The target is a thioredoxin from Pancrustacea: MGAVRVINDDGQFHGEMSNAGTKLVVVDFTATWCGPCQRIAPVFEQLSVKYLNAVFLKVDVDKYAETAAGQGVSAMPTFIFYRNRTRLGLCQGADPSGLTHVRGFV

The starting binder is a nanobody: QVQLVESGGGLVQAGGSLRLSCAASGSISNAKAAGWYRQAPGKQRELVAAISSKGFLSYADSVKGRFTLSRDNAKNTVYLQMNSLKPEDTAVYYCNVRKRVNYWGQGTQVTVSS

Co-folded model of the target and the binder:
């Protein structure tokens, strides 16, 4: 519970958004070739177990480029915060301080 | 088989700029990613900047805002514009193209003096 959910297809992304209800959804847009993405991944996992009332998703942009582009992602890592399918904000880069937004949105 | 040739390295004073070029012998438009890594003495090779075939970018946090990666698919070339250089940017810079396998250049030395 609270663990990061890895998106396996484009339909699953939209399904997770629908199934979240009014919960905060935080999406990590990442790639296997992205060193900074790998360095910050443990922080994202820690947040997923700390904030059990939020949904944490991981999207590989190489596998799901249309989903990532449709959400306006251009650089990795990008973390986007949603509620009720509405984007609340984003942060880019491997700086953990950007992820403190989770506390403010929960 | 893809051959990669780097150019543009050299010695520069802190605060200066350099532009690295990497010419590929084959198409890079369908590569999974293309970009630059660097390795300083005694350190592991690290990603500096890379771009995917769909235009997704990643920069190391230490270079973000100072370095700009660009790609010219028609010339099969990637460029790294390095501004506001610091002594800690001193390293060998390697071009990388990821297809089914990783292709690497021989490296080009960048030395930033204080």
């Amino acid at each position: 519970m609270g663990a990061v959910r890895v998106i396996n297809d484009d339909g699953q992304f939209h399904g997770e958004m629908s199934n979240a209800g009014t919960k905060l959804v935080v999406v990590d847009f990442t790639a296997t070739w992205c060193g900074p993405c790998q360095r910050i991944a443990p922080v994202f996992e820690q947040l997923s177990v700390k904030y059990l009332n939020a949904v944490f998703l991981k999207v590989d942009v190489d596998k799901y480029a249309e989903t990532a582009a449709g959400q306006g992602v251009s650089a990795m890592p990008t973390f986007i915060f949603y509620r009720n399918r509405t984007r609340l904000g984003l942060c880019q880069g491997a700086d953990p301080s950007g992820l403190t937004h989770v506390r403010g949105f929960v | 088989q893809v051959q990669l040739v780097e150019s543009g390295g050299g010695l520069v004073q802190a605060g200066g700029s350099l532009r690295l070029s990497c010419a590929a012998s084959g198409s890079i438009s369908n590569a999974k990613a293309a970009g630059w890594y660097r390795q300083a003495p005694g350190k592991q090779r690290e990603l500096v900047a890379a771009i995917s075939s769909k235009g997704f970018l990643s920069y190391a946090d230490s270079v973000k805002g100072r370095f700009t990666l660009s790609r010219d698919n028609a010339k099969n070339t990637v460029y790294l514009q390095m501004n506001s250089l610091k002594p800690e940017d001193t390293a060998v810079y390697y071009c990388n193209v990821r297809k089914r396998v990783n292709y690497w250049g021989q490296g080009t030395q960048v030395t930033v003096s204080s």

The site runs from the target's Trp33, Cys34 and Arg39, across a largely nonpolar patch around Val61, Ala65 and Ala68, to the Val73–Met76 loop and Gln92–Ala94. The nanobody meets it mainly through its CDR2 loop and is numbered sequentially, not by an antibody scheme. All structures and outcomes here are computed predictions, untested by experiment.

Does the binder bind better with alanine 50 to valine and phenylalanine 56 to aspartate?

Result: No, it is predicted to bind worse. In the baseline, Ala50 rests against the target's Trp33, and Phe56 nestles among its Val61, Ala65, Ala68, Val73, Ser74 and Met76. The edited binder has no reliable pose. A charge in that greasy pocket is a plausible cause, though the valine may contribute.

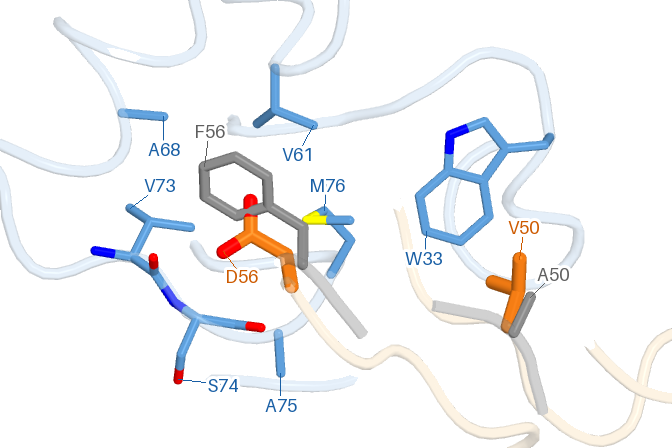
Alanine 50 to valine and phenylalanine 56 to aspartate, overlaid on the baseline pose near Trp33, Val61 and Met76, with old side chains gray, new ones orange and target residues blue. Dashes in these pictures mark polar contacts in a single prediction; the discussion ignores those that don't recur across predictions.

What's the likely effect of leucine 57 to tyrosine?

Result: Likely a large gain in binding. Both residues form backbone hydrogen bonds with the target's Ser74 and Met76. Leucine lies against Ala75 alone, while tyrosine covers Ser74 too, so the broad ring probably fits this loop better. The binder's Ser58 loses touch with the target's Trp33, but this design becomes the baseline.

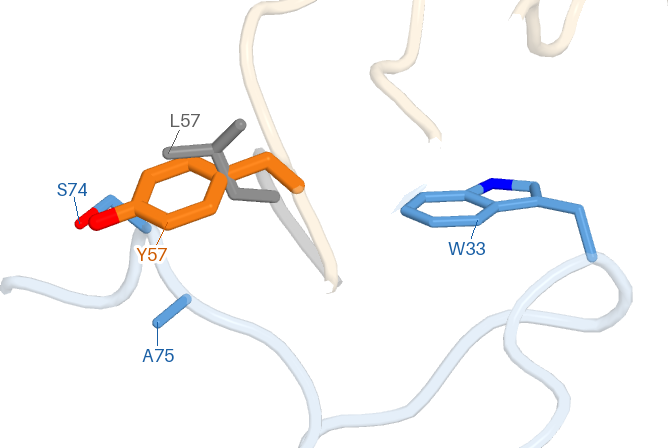
Leucine 57 to tyrosine, with the target's Trp33, Ser74 and Ala75.

Is serine 52 to asparagine worth making?

Result: Probably, yes. A gain in binding is predicted. Asparagine keeps serine's contact with the target's Trp33 and adds a hydrogen bond to its Asp62, plausibly because the longer amide can reach it. Nearby, the binder's Phe56 trades contact with Trp33 for the target's Ala69. Asn52 joins the baseline.

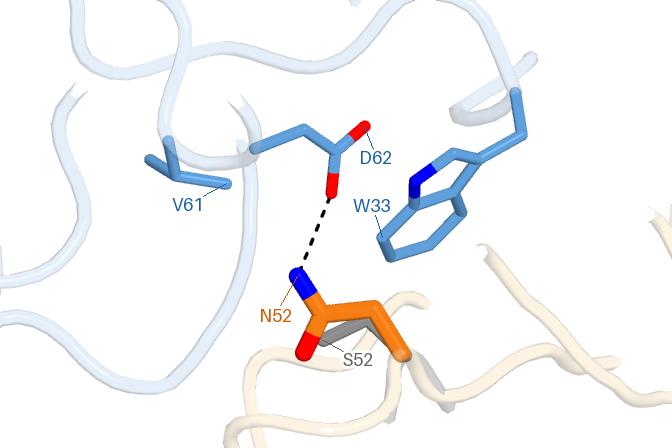
Serine 52 to asparagine, with the target's Trp33, Val61 and Asp62.

Should we expect lysine 54 to asparagine and arginine 98 to methionine to boost binding?

Result: No, expect no change. Asn54 touches the target's Ala65 as lysine does, while Met98, in CDR3, only grazes the Trp33 that arginine leans on. Neither positive charge seems essential, and the baseline stays.

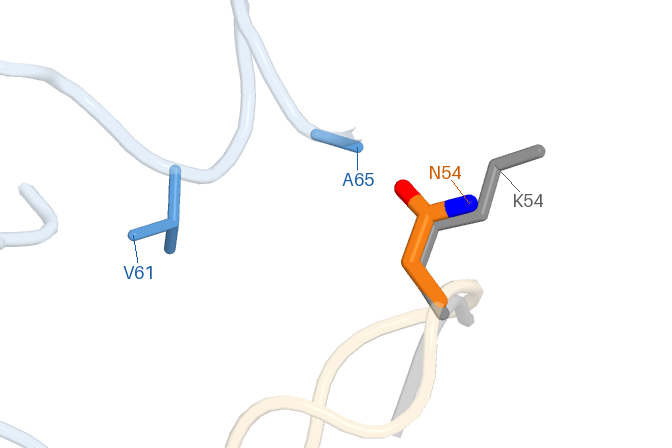
Lysine 54 to asparagine, with the target's Val61 and Ala65.

Do lysine 32 to proline and arginine 98 to tyrosine weaken or strengthen the grip?

Result: They weaken the predicted grip. In CDR1, Lys32 now only brushes the target's Thr32, Trp33 and Asp62, and proline brushes the last two. Tyr98 gives up arginine's hold on Trp33. The binder's framework also loses Leu47's contact with the target's Cys34 and Asp61's salt bridge to its Arg39. Either edit could be responsible, and both are dropped.

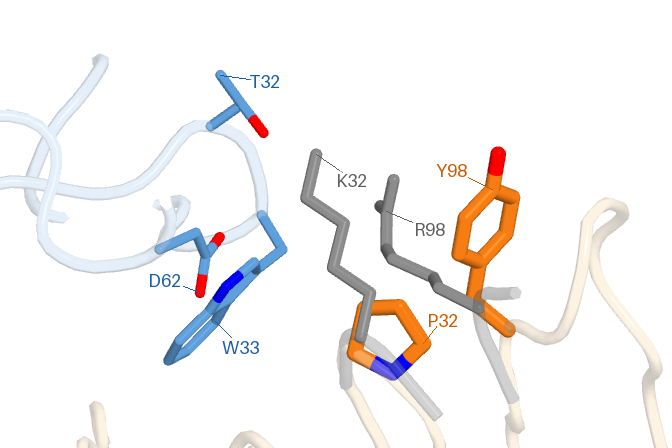
Lysine 32 to proline and arginine 98 to tyrosine, with the target's Thr32, Trp33 and Asp62.

Does the binder bind better with tyrosine 59 to histidine?

Result: No, predicted binding is about the same. Either ring just skims the target's Pro36, so there seems little to gain or lose. Tyr59 stays.

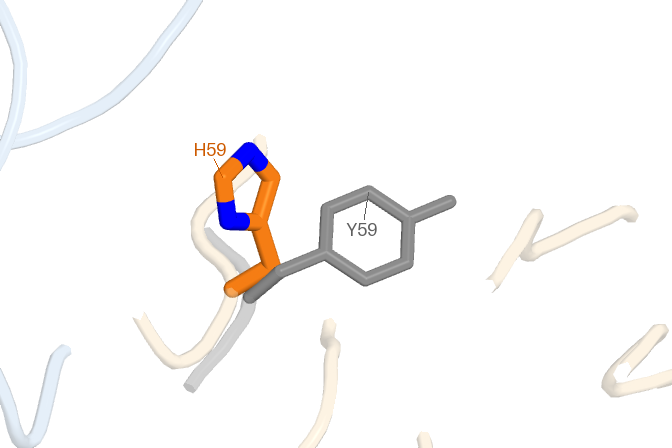
Tyrosine 59 to histidine, with no target residue close enough to draw.

What's the likely effect of phenylalanine 56 to tyrosine?

Result: Likely a loss in binding. The ring keeps most of its neighbours, and tyrosine hydrogen-bonds to the backbone of the target's Ala65 and Ala69, though it no longer fits snugly against Ala69. Those bonds may not repay the cost of burying a hydroxyl in a tight, nonpolar space. Phe56 stays.

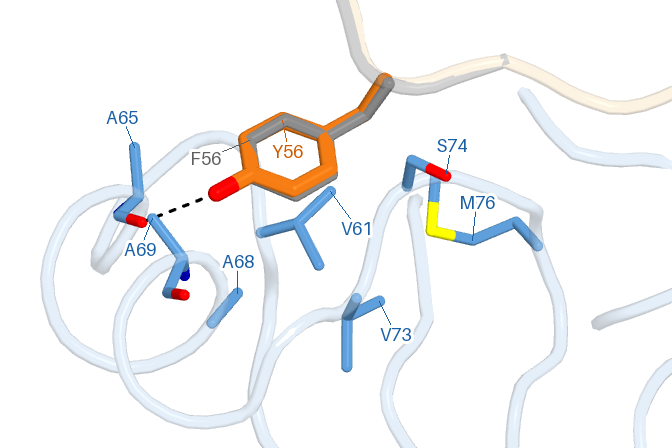
Phenylalanine 56 to tyrosine, among target residues including Ala65, Ala69 and Met76.

Is tyrosine 57 to methionine worth a try?

Result: Probably not; binding is predicted to fall. The backbone bonds to the target's Ser74 and Met76 survive, but the flexible side chain does not cover Ser74 and Ala75 as the ring does, which probably explains the drop. The binder's Ser58 regains the target's Trp33, while its Asp61 loses the salt bridge. Tyr57 stays.

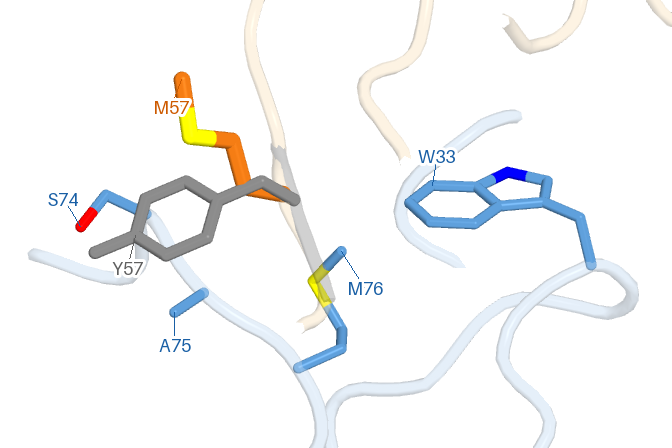
Tyrosine 57 to methionine, with the target's Ser74, Ala75 and Met76.

Should we expect phenylalanine 56 to arginine to boost binding?

Result: No, expect a steep decline. Phenylalanine fills the target's pocket between Val61 and Met76, and with arginine no dependable pose emerges. A long, charged side chain is presumably hard to bury there. The edit is dropped.

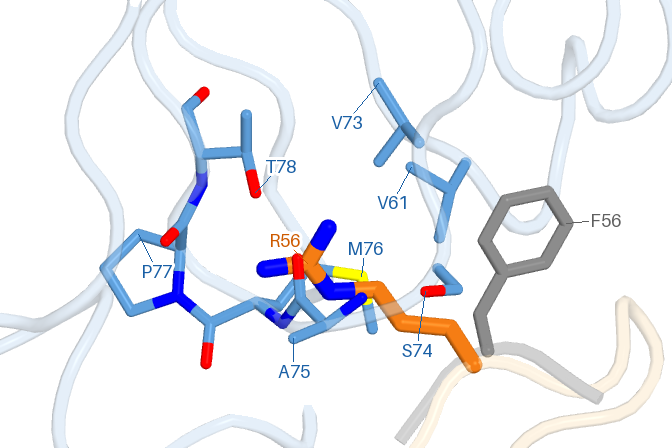
Phenylalanine 56 to arginine, overlaid on the baseline pose near the target's Val61, Val73 and Met76.

Do serine 58 to alanine and arginine 98 to lysine loosen or tighten the grip?

Result: They tighten the predicted grip. Ala58 gives up serine's hydrogen bond to the backbone of the target's Met76, keeps contact with Cys34 and Met76, and adds Trp33. Lys98 leans on Trp33 as arginine does. A methyl group may suit these nonpolar neighbours, but neither edit is tested alone, so the credit cannot be assigned. Both enter the baseline.

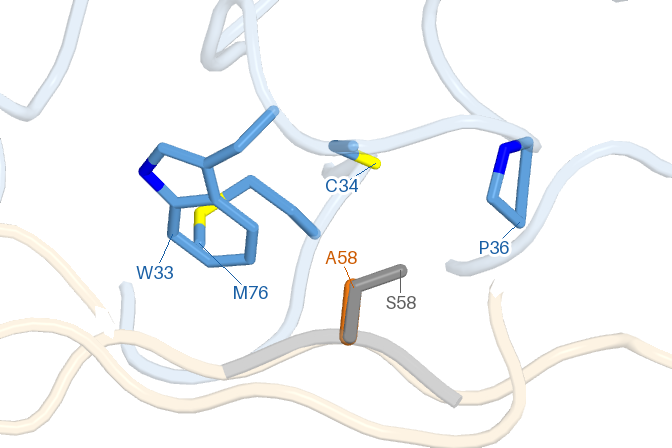
Serine 58 to alanine, with the target's Trp33, Cys34, Pro36 and Met76.

Does the binder bind better with tyrosine 59 to threonine?

Result: No, it is modelled as about the same. Threonine skims the target's Pro36, as tyrosine does, and also Met76, while the binder's Ala58 slips off Trp33. Position 59 again looks peripheral, and the baseline holds.

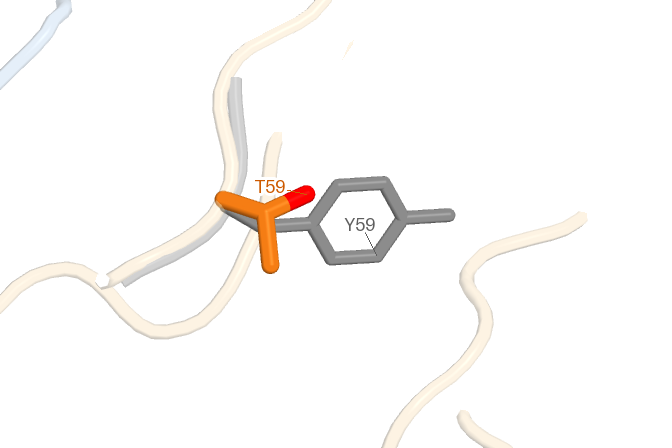
Tyrosine 59 to threonine, with no target residue near enough to show.

What's the likely effect of asparagine 30 to aspartate and arginine 100 to tyrosine?

Result: Likely no real change in binding. These CDR1 and CDR3 positions make no lasting contact with the target before or after, which may be why the shift in charge goes unnoticed. Neither edit is kept.

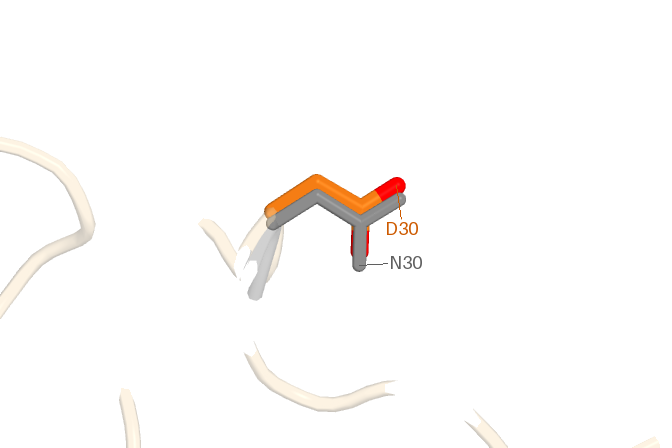
Asparagine 30 to aspartate, with no target residue in drawing range.

Is tyrosine 57 to alanine worthwhile?

Result: Probably not; weaker binding is predicted. As with methionine, the backbone bonds remain but the side-chain cover over the target's Ser74 and Ala75 goes. The binder's Asp61 moves from the target's Arg39 to Ala94, and its Lys64 bonds to the backbone of Gln92. These contacts apparently cannot replace the ring, so Tyr57 stays.

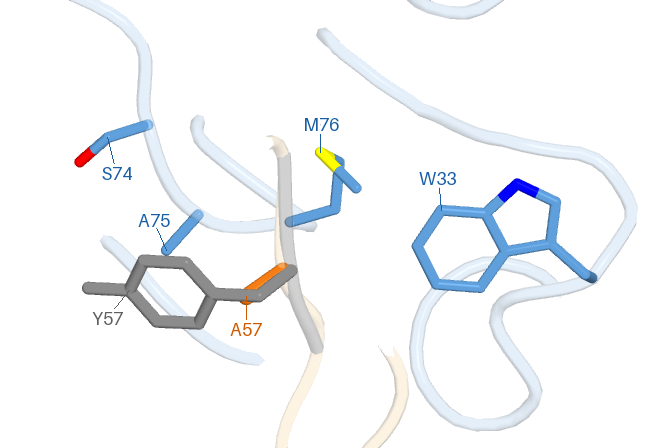
Tyrosine 57 to alanine, with the target's Ser74, Ala75 and Met76.

Should we expect asparagine 30 to aspartate, on its own, to boost binding?

Result: No, expect no change. Neither residue engages the target. The binder's Asp61 loses its salt bridge to the target's Arg39 at no apparent cost, which suggests the bridge is dispensable. The baseline stays.

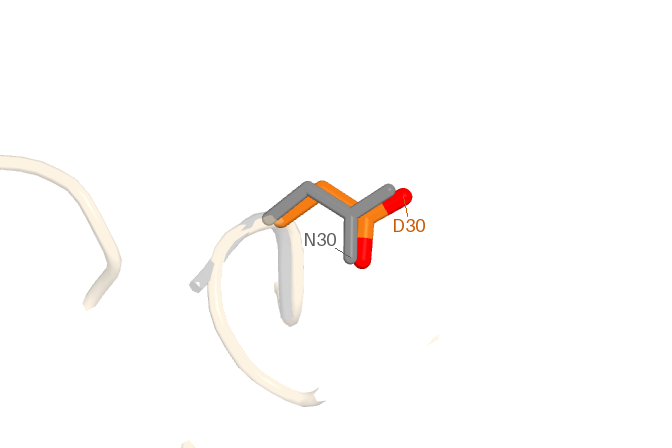
Asparagine 30 to aspartate alone, with no target residue close enough to draw.

Does serine 29 to alanine weaken or strengthen the grip?

Result: Neither, the predicted grip is essentially unchanged. This CDR1 position has no steady contact with the target, with or without its hydroxyl. Ser29 stays.

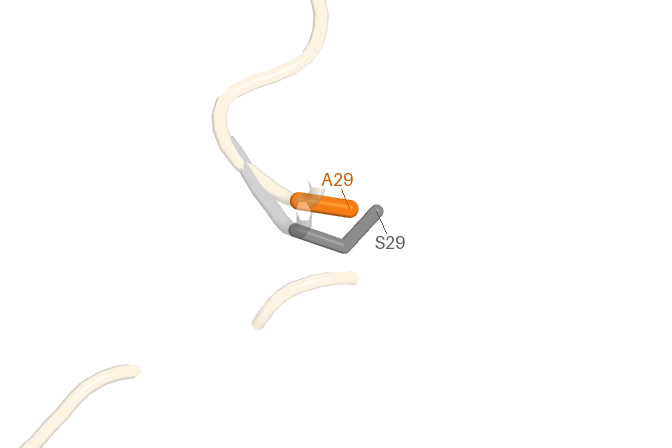
Serine 29 to alanine, with no target residue near enough to show.

Does phenylalanine 56 to tyrosine improve binding now that the baseline carries Ala58 and Lys98?

Result: No, predicted binding is worse again. Tyrosine once more bonds to the backbone of the target's Ala65 and Ala69 and loses the close fit against Ala69. The binder's Ala58 also loses Trp33. The repeat supports the idea that this pocket prefers a plain ring, and Phe56 stays.

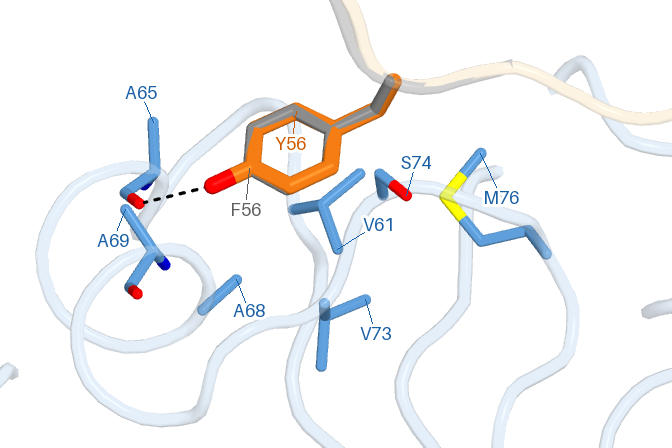
Phenylalanine 56 to tyrosine on the updated baseline, among target residues including Ala65, Ala69 and Met76.

What's the likely effect of alanine 33 to glutamate in the binder's CDR1?

Result: Likely a large loss in binding. Glutamate still touches the target's Trp33, but it brings a negative charge close to the target's Asp62, and repulsion is the probable cost. The binder's Lys98 also loses Trp33, while its Asp61 picks up the target's Ala94. Ala33 stays.

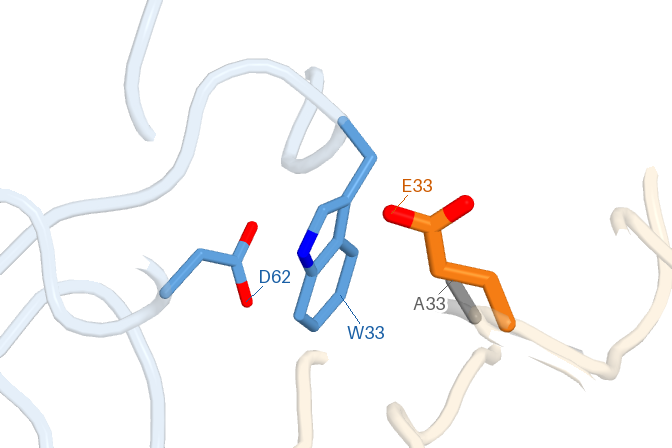
Alanine 33 to glutamate, with the target's Trp33 and Asp62.

The best design overall carries serine 52 to asparagine, leucine 57 to tyrosine, serine 58 to alanine and arginine 98 to lysine. It is predicted to bind far better than the start, with moderate confidence in the modelled interface.

Its sequence is: QVQLVESGGGLVQAGGSLRLSCAASGSISNAKAAGWYRQAPGKQRELVAAINSKGFYAYADSVKGRFTLSRDNAKNTVYLQMNSLKPEDTAVYYCNVKKRVNYWGQGTQVTVSS

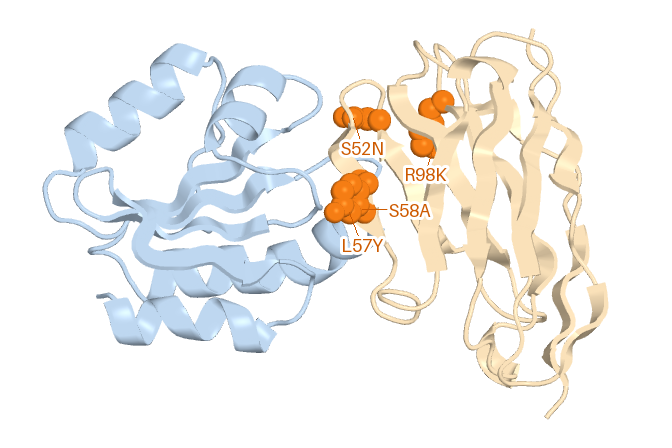
The final complex, with the target pale blue, the binder pale orange and the side chains that differ from the start as orange spheres.

For this target, the predictions favor an interface carried by CDR2. Binder position 56 wants a nonpolar ring, phenylalanine, in the pocket lined by the target's Val61, Ala65, Ala68, Ala69, Val73 and Met76. Position 57 pairs its backbone with the target's Ser74 and Met76, and does best with tyrosine lying over Ser74 and Ala75. Position 52 favors asparagine, which can hydrogen-bond to the target's Asp62. Around the target's Trp33, the favored binder has small alanines at 33, 50 and 58 and lysine at 98, the last two supported only as a pair.

The predictions argue against a charge or hydroxyl at binder position 56, losing the ring at 57, an acid at 33 beside the target's Asp62, and proline 32 combined with tyrosine 98. The edits tried at binder positions 29, 30, 54, 59 and 100 make little difference to predicted binding.